An exposed strand edge needs backbone hydrogen bonds, while a greasy helix face needs cover from water. This site on vertebrate alpha/beta-tubulin-N-acetyltransferase 9 presents both, with acidic side chains nearby, so a binder has to reconcile polar and nonpolar chemistry in a small space. All structures and binding outcomes here are computed from modelled interfaces, not measured.

The target sequence: MRLNQNTLLLGKKVVLVPYTSEHVPRYHEWMKSEELQRLTASEPLTLEQEYAMQRSWREDADKCTFIVLDAEKWQAQPGTTEESCMVGDVNLFLTDLEDPTLGEIEVMIAEPSCRGKGLGTEAVLAMLSYGGDPQTDSE

The starting 64-residue minibinder: LSRLAEFEYEGYLLIWDDEKKRLRIINFARGGQSVLIRKKNEKEAKKFVEAFIKYIGSFEIINI

A model of the two together, with the target as the first chain:
Amino acid sequence: MRLNQNTLLLGKKVVLVPYTSEHVPRYHEWMKSEELQRLTASEPLTLEQEYAMQRSWREDADKCTFIVLDAEKWQAQPGTTEESCMVGDVNLFLTDLEDPTLGEIEVMIAEPSCRGKGLGTEAVLAMLSYGGDPQTDSE
Amino acid sequence: LSRLAEFEYEGYLLIWDDEKKRLRIINFARGGQSVLIRKKNEKEAKKFVEAFIKYIGSFEIINI
């Protein structure tokens, strides 16, 4: 869903930013990992296919995607790129097209050193907070 | 129904379905909108519920 393209979600340990083509190279590097492919039930893609998938996700009315950044890294040094702070993604999508009030949230913390630190939990909570706000679903 | 555990917090109802390994979170303030979250087991679902109660009001939404 494109409603989130101008939205940033701030938490204690994470910052959620809209998924854009700028993030695709780092996302693609994550998805070369056989472990992550298995954990996410994904098939490997070429970089070109990854860009195409990003555009599809951005334009999908049934999906809302944020990239998860490490808040400490993002705030520690002004001018730091989002790509260098990326740790994963979080998605909200519709599971039943006949019931638009029912969604599912999935999270991936792709950076191994960042797992087990509560970042995934915070990303899910931030998405829940965003998805329940009438301003995020209006229009 | 399968084995369910229910938790209430400030207009939310969180329901763990042990058979399907899904936590359903219903927001009654939003017309009963609900979200499913997969967890490995009830122990992990309860940890999430504890985090939910502690932190759900702590996030800031910024338009950029």
């Amino acid at each position: 869903m494109r409603l989130n393209q101008n939205t940033l979600l701030l938490g204690k340990k994470v910052v959620l930013v809209p998924y854009t083509s700028e993030h695709v190279p780092r996302y693609h590097e994550w998805m070369k990992s056989e472990e992550l492919q298995r954990l996410t039930a994904s098939e490997p893609l070429t970089l070109e296919q990854e860009y195409a998938m990003q555009r599809s996700w951005r334009e999908d009315a049934d999906k809302c995607t944020f990239i998860v950044l490490d808040a400490e890294k993002w705030q520690a040094q002004p001018g730091t790129t989002e790509e260098s702070c990326m740790v994963g993604d979080v998605n909200l999508f519709l599971t039943d097209l006949e019931d638009p009030t029912l969604g599912e949230i999935e999270v991936m913390i792709a950076e191994p050193s960042c797992r087990g630190k509560g970042l995934g939990t915070e990303a899910v909570l931030a998405m829940l907070s965003y998805g329940g706000d009438p301003q995020t679903d209006s229009e | 129904l399968s084995r369910l555990a229910e938790f209430e917090y400030e207009g939310y109802l969180l329901i763990w379905d042990d058979e399907k390994k899904r936590l359903r979170i219903i927001n009654f303030a939003r017309g009963g909108q609900s979200v499913l979250i997969r967890k490995k087991n009830e122990k992990e679902a309860k940890k999430f519920v504890e985090a939910f109660i502690k932190y759900i009001g702590s996030f800031e939404i910024i338009n950029i």

Initially, the binder's fourth strand pairs with the target backbone between T101 and I105, its fifth strand pairs between N6 and L10, and its helix lies against the target helix spanning T121 to Y130. Throughout, residues numbered 22 to 64 are the binder's, and all others are the target's. Each trial makes one or more swaps in the baseline, the best design so far.

What verdict describes the predicted effect on binding of F48L, in the binder's helix?

Result: Decline. Phenylalanine spans T121, V124, L125 and L128 on the target helix, whereas leucine reaches only L125. The smaller side chain probably leaves too much of this surface uncovered, despite a new salt bridge from binder R30 to target D133. F48 stays.

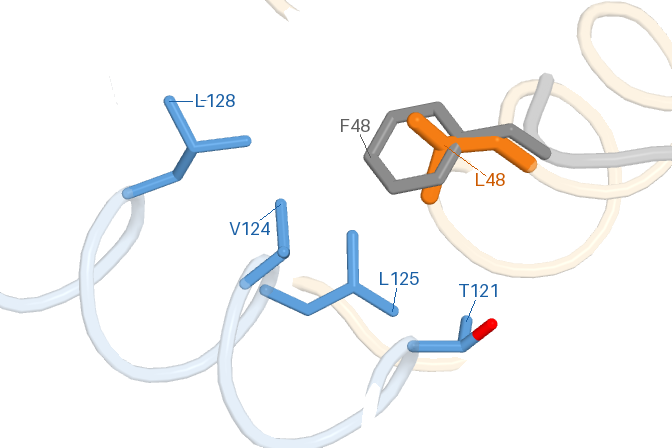
F48L beside target T121, V124, L125 and L128, with the old side chain gray, the new one orange and target residues blue. Each close-up shows one of several predicted models, with close polar atoms joined by dashes; the description keeps to bonds found in a majority of the models.

Would a variant carrying I64Q, at the binder's tip, outcompete the baseline for the target?

Result: Yes, it is predicted to. Glutamine keeps the backbone hydrogen bond to target N6 and gives up isoleucine's contact with L8. The contacts do not explain the gain, though a polar residue may suit a chain end near water. I64Q enters the baseline.

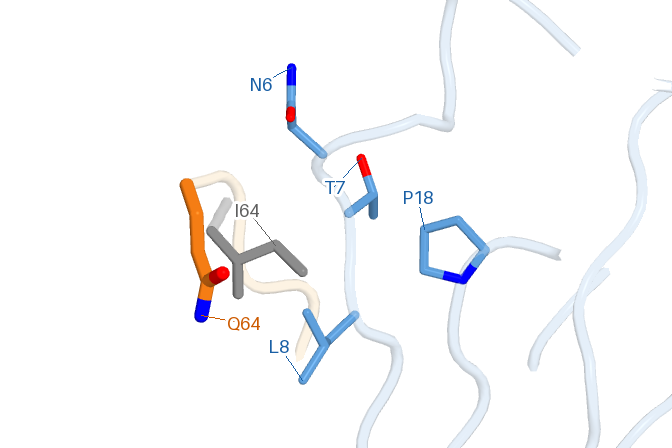
I64Q with target N6, T7, L8 and P18.

Would you expect I25V/V35S, in the third and fourth strands, to loosen the binder's hold?

Result: No, the modelled hold tightens. Position 25 still touches target L128, while serine at 35 keeps I105 but lets go of E104 and L128. Elsewhere, binder R22 gains a salt bridge to E104, and I37 reaches L128. Smaller side chains may let these neighbours settle closer, but neither swap can be credited alone. Both carry forward.

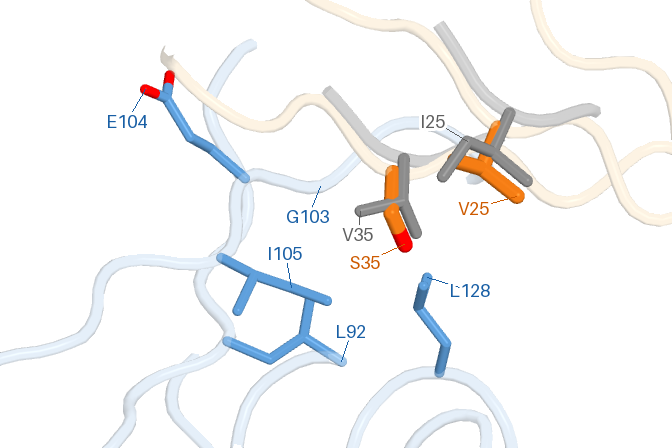
I25V/V35S with target E104, I105 and L128.

Is the variant with S35T, which adds a methyl group, a stronger binder than the baseline?

Result: No, it is predicted to be about equivalent. Threonine touches target E104 and L128 as well as I105, yet brings no clear benefit, suggesting that extra contact here is worth little. Serine remains.

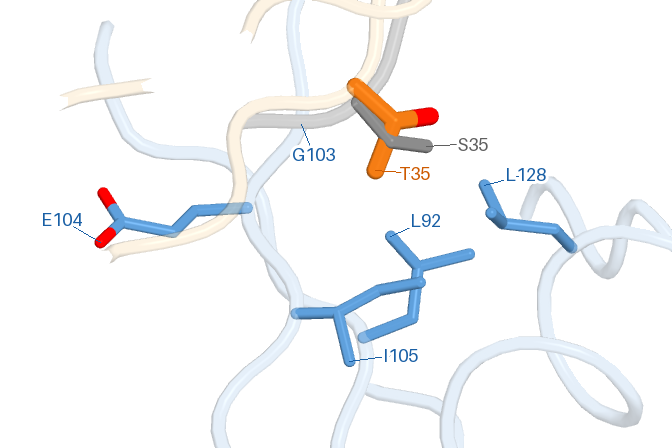
S35T with target E104, I105 and L128.

In which direction does L36K/I37E/F59A shift affinity for the target?

Result: Downward; predicted affinity drops sharply. In the baseline, L36 rests against target L102 and E104, I37 against V124 and L128, and F59, just past the binder's helix, against G11, E122, L125, A126 and S129. The variant cannot be placed reliably on the target. Charging two nonpolar positions while removing a ring plausibly strips away hydrophobic cover, though each swap's share is unknown. None is kept.

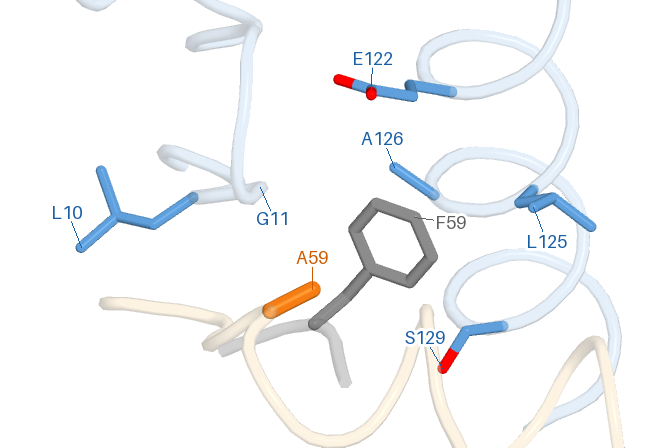
F59A with target G11, E122, L125, A126 and S129.

Which binds the target more tightly, the S35Q/F59V/E60Y variant or the baseline?

Result: The baseline, by a wide predicted margin. Valine at 59 retains target A126 and S129 but loses G11, E122 and L125. Glutamine at 35 spreads onto L92, G103 and L128, while tyrosine at 60 preserves the backbone bond and contact with L10. Binder R38 also loses its salt bridge to E104, and I56 leaves S129. Reduced cover of L125 or crowding at 35 could be responsible.

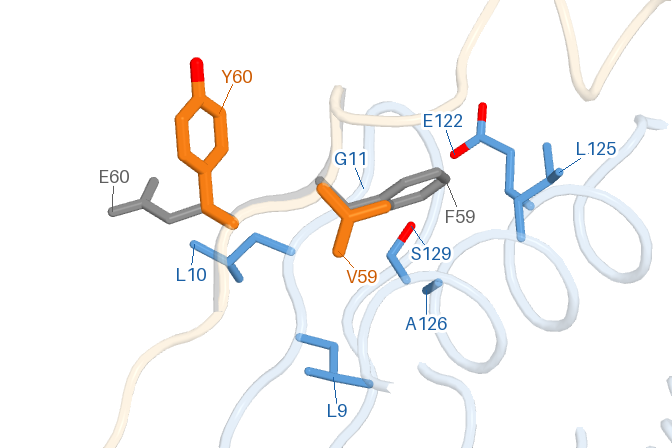
F59V/E60Y with target L10, G11, L125, A126 and S129.

What is the expected consequence for binding of S34L/R38H/I61M, in the two pairing strands?

Result: Decline. Leucine at 34 meets target L102 and keeps the backbone bond to G103, but loses the one to T101. Histidine at 38 gives up arginine's salt bridges to E104 and E106, and the R22 bridge disappears too. Methionine at 61 adds T7 to its contacts with L9 and Y130. The lost polar links may outweigh the added packing, and the baseline stands.

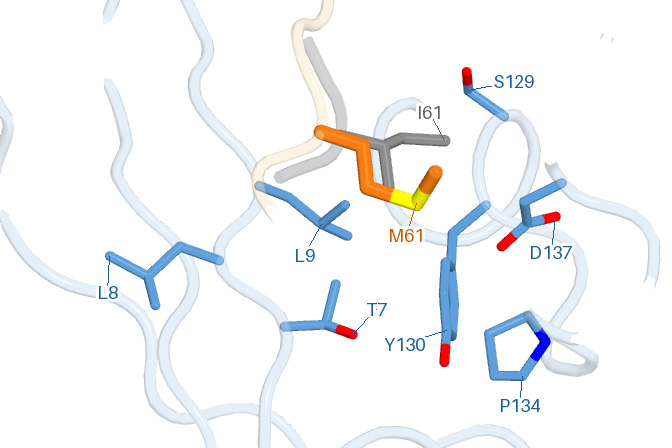
I61M with target T7, L9 and Y130.

Would the L36H/F52V variant win a competition with the baseline for the target?

Result: No, it is predicted to lose badly, and no dependable bound arrangement emerges. L36 normally lies against target L102 and E104 while its backbone bonds to G103 and I105; F52 covers L125 and L128. A more polar strand residue and a smaller helix residue may undermine both regions at once. Neither is adopted.

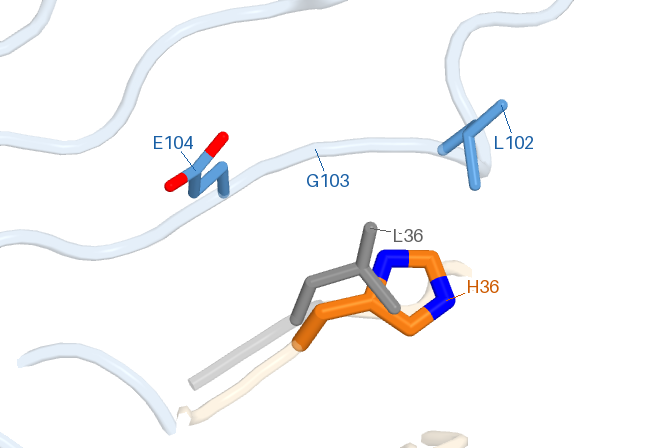
L36H with target L102, G103 and E104.

Should R30K/Q33F/F59I loosen the binder's grip on the target?

Result: No, the computed grip is tighter. Where glutamine at 33 only grazes target T101 and G131, phenylalanine nestles among L92, L94, T101, L102, G103 and G132. Lysine at 30 keeps a hydrogen bond to the Y130 backbone, loses that to S129 and lies along G131 and G132, though near the similarly charged R2. Isoleucine at 59 drops G11 and E122 but still covers L125, A126 and S129. Binder N27 gains a hydrogen bond to the L128 backbone. Filling the leucine-lined patch is a plausible source of the gain, although this trial cannot separate the swaps. All three join the baseline.

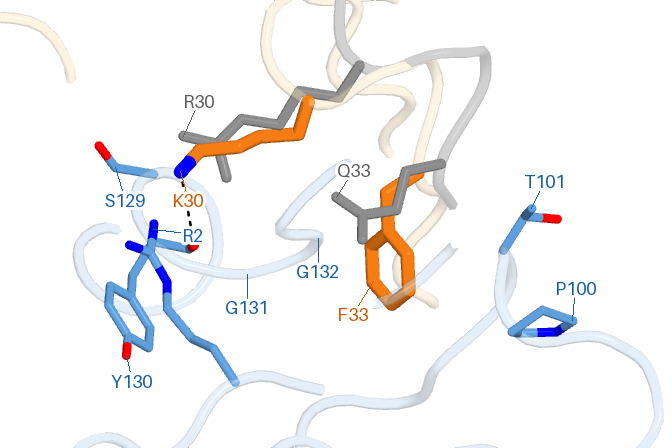
R30K/Q33F with target R2, T101, Y130, G131 and G132.

Does S35Q/I37F/S58W make a stronger binder than the baseline?

Result: No, it is predicted to be far weaker. Glutamine at 35 adds hydrogen bonds to the target backbone at E104 and I105, phenylalanine at 37 meets V124 and L128 as isoleucine does, and tryptophan at 58 leans on K12, which serine hardly reaches. However, binder F33 loses L94 and R22 loses its salt bridge. The contacts leave so large a drop mostly unexplained, though added bulk may disturb the fit. The swaps are discarded.

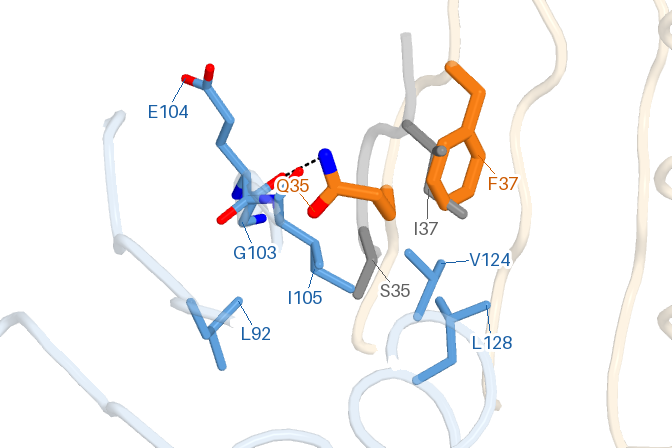
S35Q/I37F with target E104, I105, V124 and L128.

Which way does affinity move with G31L, in a binder loop?

Result: Neither way; predicted affinity is about unchanged. Neither glycine nor leucine makes lasting contact with the target, so the added side chain apparently has nothing to cover. Binder K30 no longer sits near target R2, without evident benefit. Glycine stays.

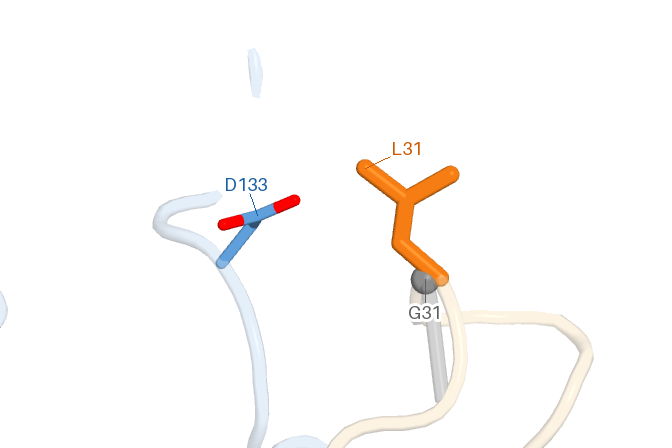
G31L with target D133.

Between the F33E variant and the baseline, which holds the target more tightly?

Result: The baseline is predicted to. Glutamate touches only target T101, abandoning L92, L94, L102, G103 and G132, and binder N27 loses its bond to L128. This lone swap shows that the residue at 33 matters in the model, probably because a ring suits these leucines better than a carboxylate does. F33 is retained.

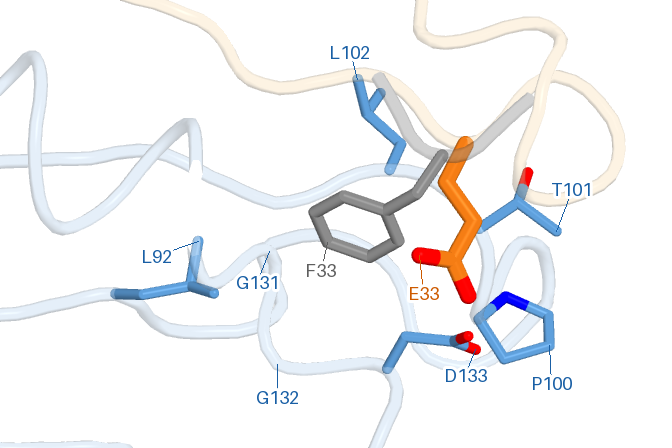
F33E with target L92, T101, L102 and G132.

What verdict sums up the modelled effect of F33I/I56K/N63E on binding?

Result: Decline, and a large one. Isoleucine at 33 merely brushes target T101 and the G131 to D133 loop, missing the leucines. Lysine at 56 loses isoleucine's contact with L125, while glutamate at 63 keeps a hydrogen bond to T7. Binder N27 and K30 lose their bonds to the target backbone, although Y55 gains E122 and L125. Lost nonpolar cover at 33, 56 or both is a likely cause. The baseline is unchanged.

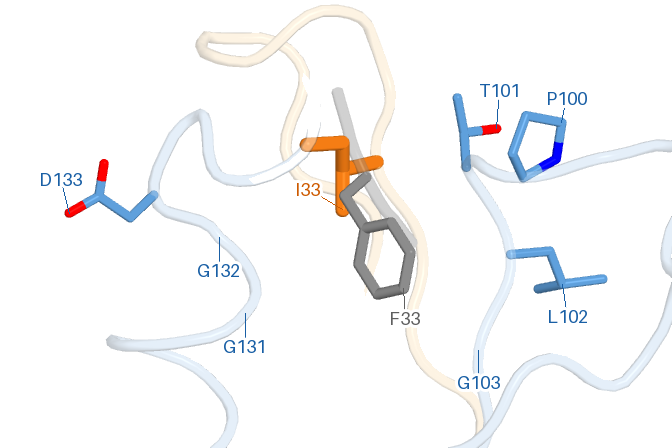
F33I with target T101, L102, G131, G132 and D133.

Would V25F/F33S/I62W let the binder outcompete the baseline?

Result: No, it is expected to fall far behind. In the baseline, V25 touches target L128, F33 fills the leucine patch, and I62 touches L10 while pairing with the L8 backbone. The variant's placement is too uncertain to assign contacts. Removing the ring at 33 and forcing larger groups into the other positions could each contribute, and none carries forward.

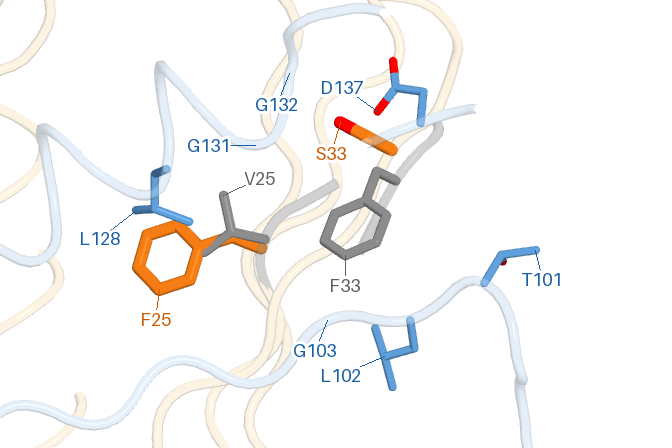
V25F/F33S with target T101, L102, G103 and L128.

Would you expect R22V, in the third strand, to loosen the hold on the target?

Result: No, the predicted hold is essentially unchanged. Valine forfeits arginine's salt bridge to target E104 and finds no replacement partner. That bridge therefore seems dispensable, perhaps because binder R38 also pairs with E104. With no gain, R22 stays.

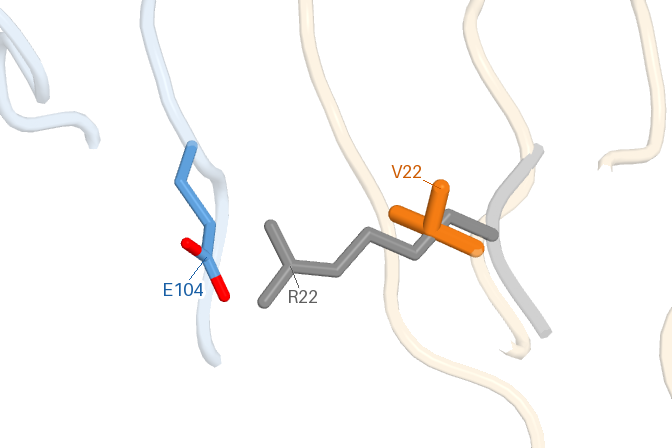
R22V with target E104.

Is the L36I variant, altered in the fourth strand, a stronger binder than the baseline?

Result: No, the two are computed to be about equal. Isoleucine preserves the contacts with target L102 and E104 and the backbone bonds to G103 and I105, so either nonpolar shape appears to serve. The R22 salt bridge and the proximity of K30 to target R2 both disappear. Leucine remains.

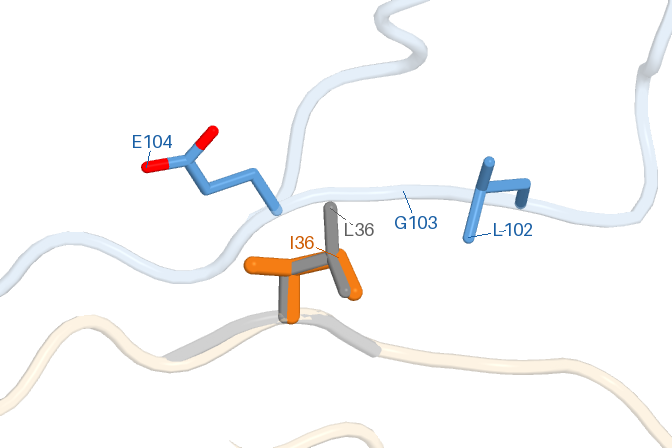
L36I with target L102, G103 and E104.

The best design overall carries I25V/R30K/Q33F/V35S/F59I/I64Q and is predicted to bind far better than the start.

Its sequence: LSRLAEFEYEGYLLIWDDEKKRLRVINFAKGGFSSLIRKKNEKEAKKFVEAFIKYIGSIEIINQ

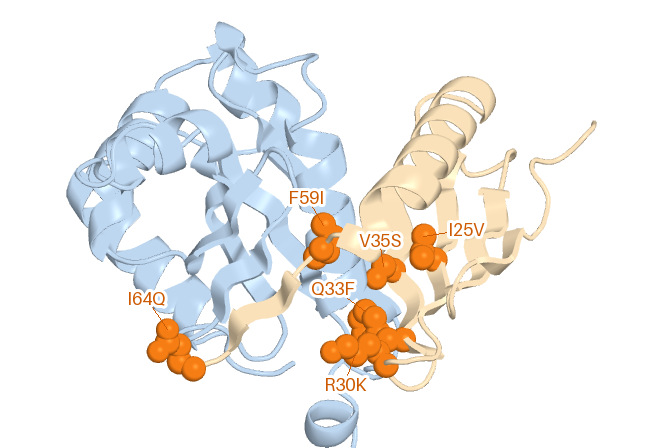
The final complex, with the target pale blue, the binder pale orange and side chains that differ from the start shown as orange spheres.

For this target, the predictions favor a binder that pairs with both strand edges and covers the nonpolar surface beside them. Binder positions 34 and 36 bond to the target backbone at T101, G103 and I105, while 60, 62 and 64 bond at L10, L8 and N6. The clearest side-chain preferences, each isolated by a single swap, are phenylalanine over glutamate at 33, phenylalanine over leucine at 48, and glutamine over isoleucine at 64. Position 36 accepts leucine or isoleucine, and 35 accepts serine or threonine.

Combined swaps suggest, less firmly, keeping nonpolar residues at 37, 52, 56 and 59 against the target helix, with 59 large enough to reach L125, and keeping arginine at 38 opposite E104. They argue against charges at 36, 37 or 56, against shrinking 52 or 59 to valine, and against extra bulk at 25, 35, 37 or 62. The swaps at 22 and 31 make little predicted difference, so the priority is intact backbone pairing, with aromatic rings over the target's leucine patch and helix face.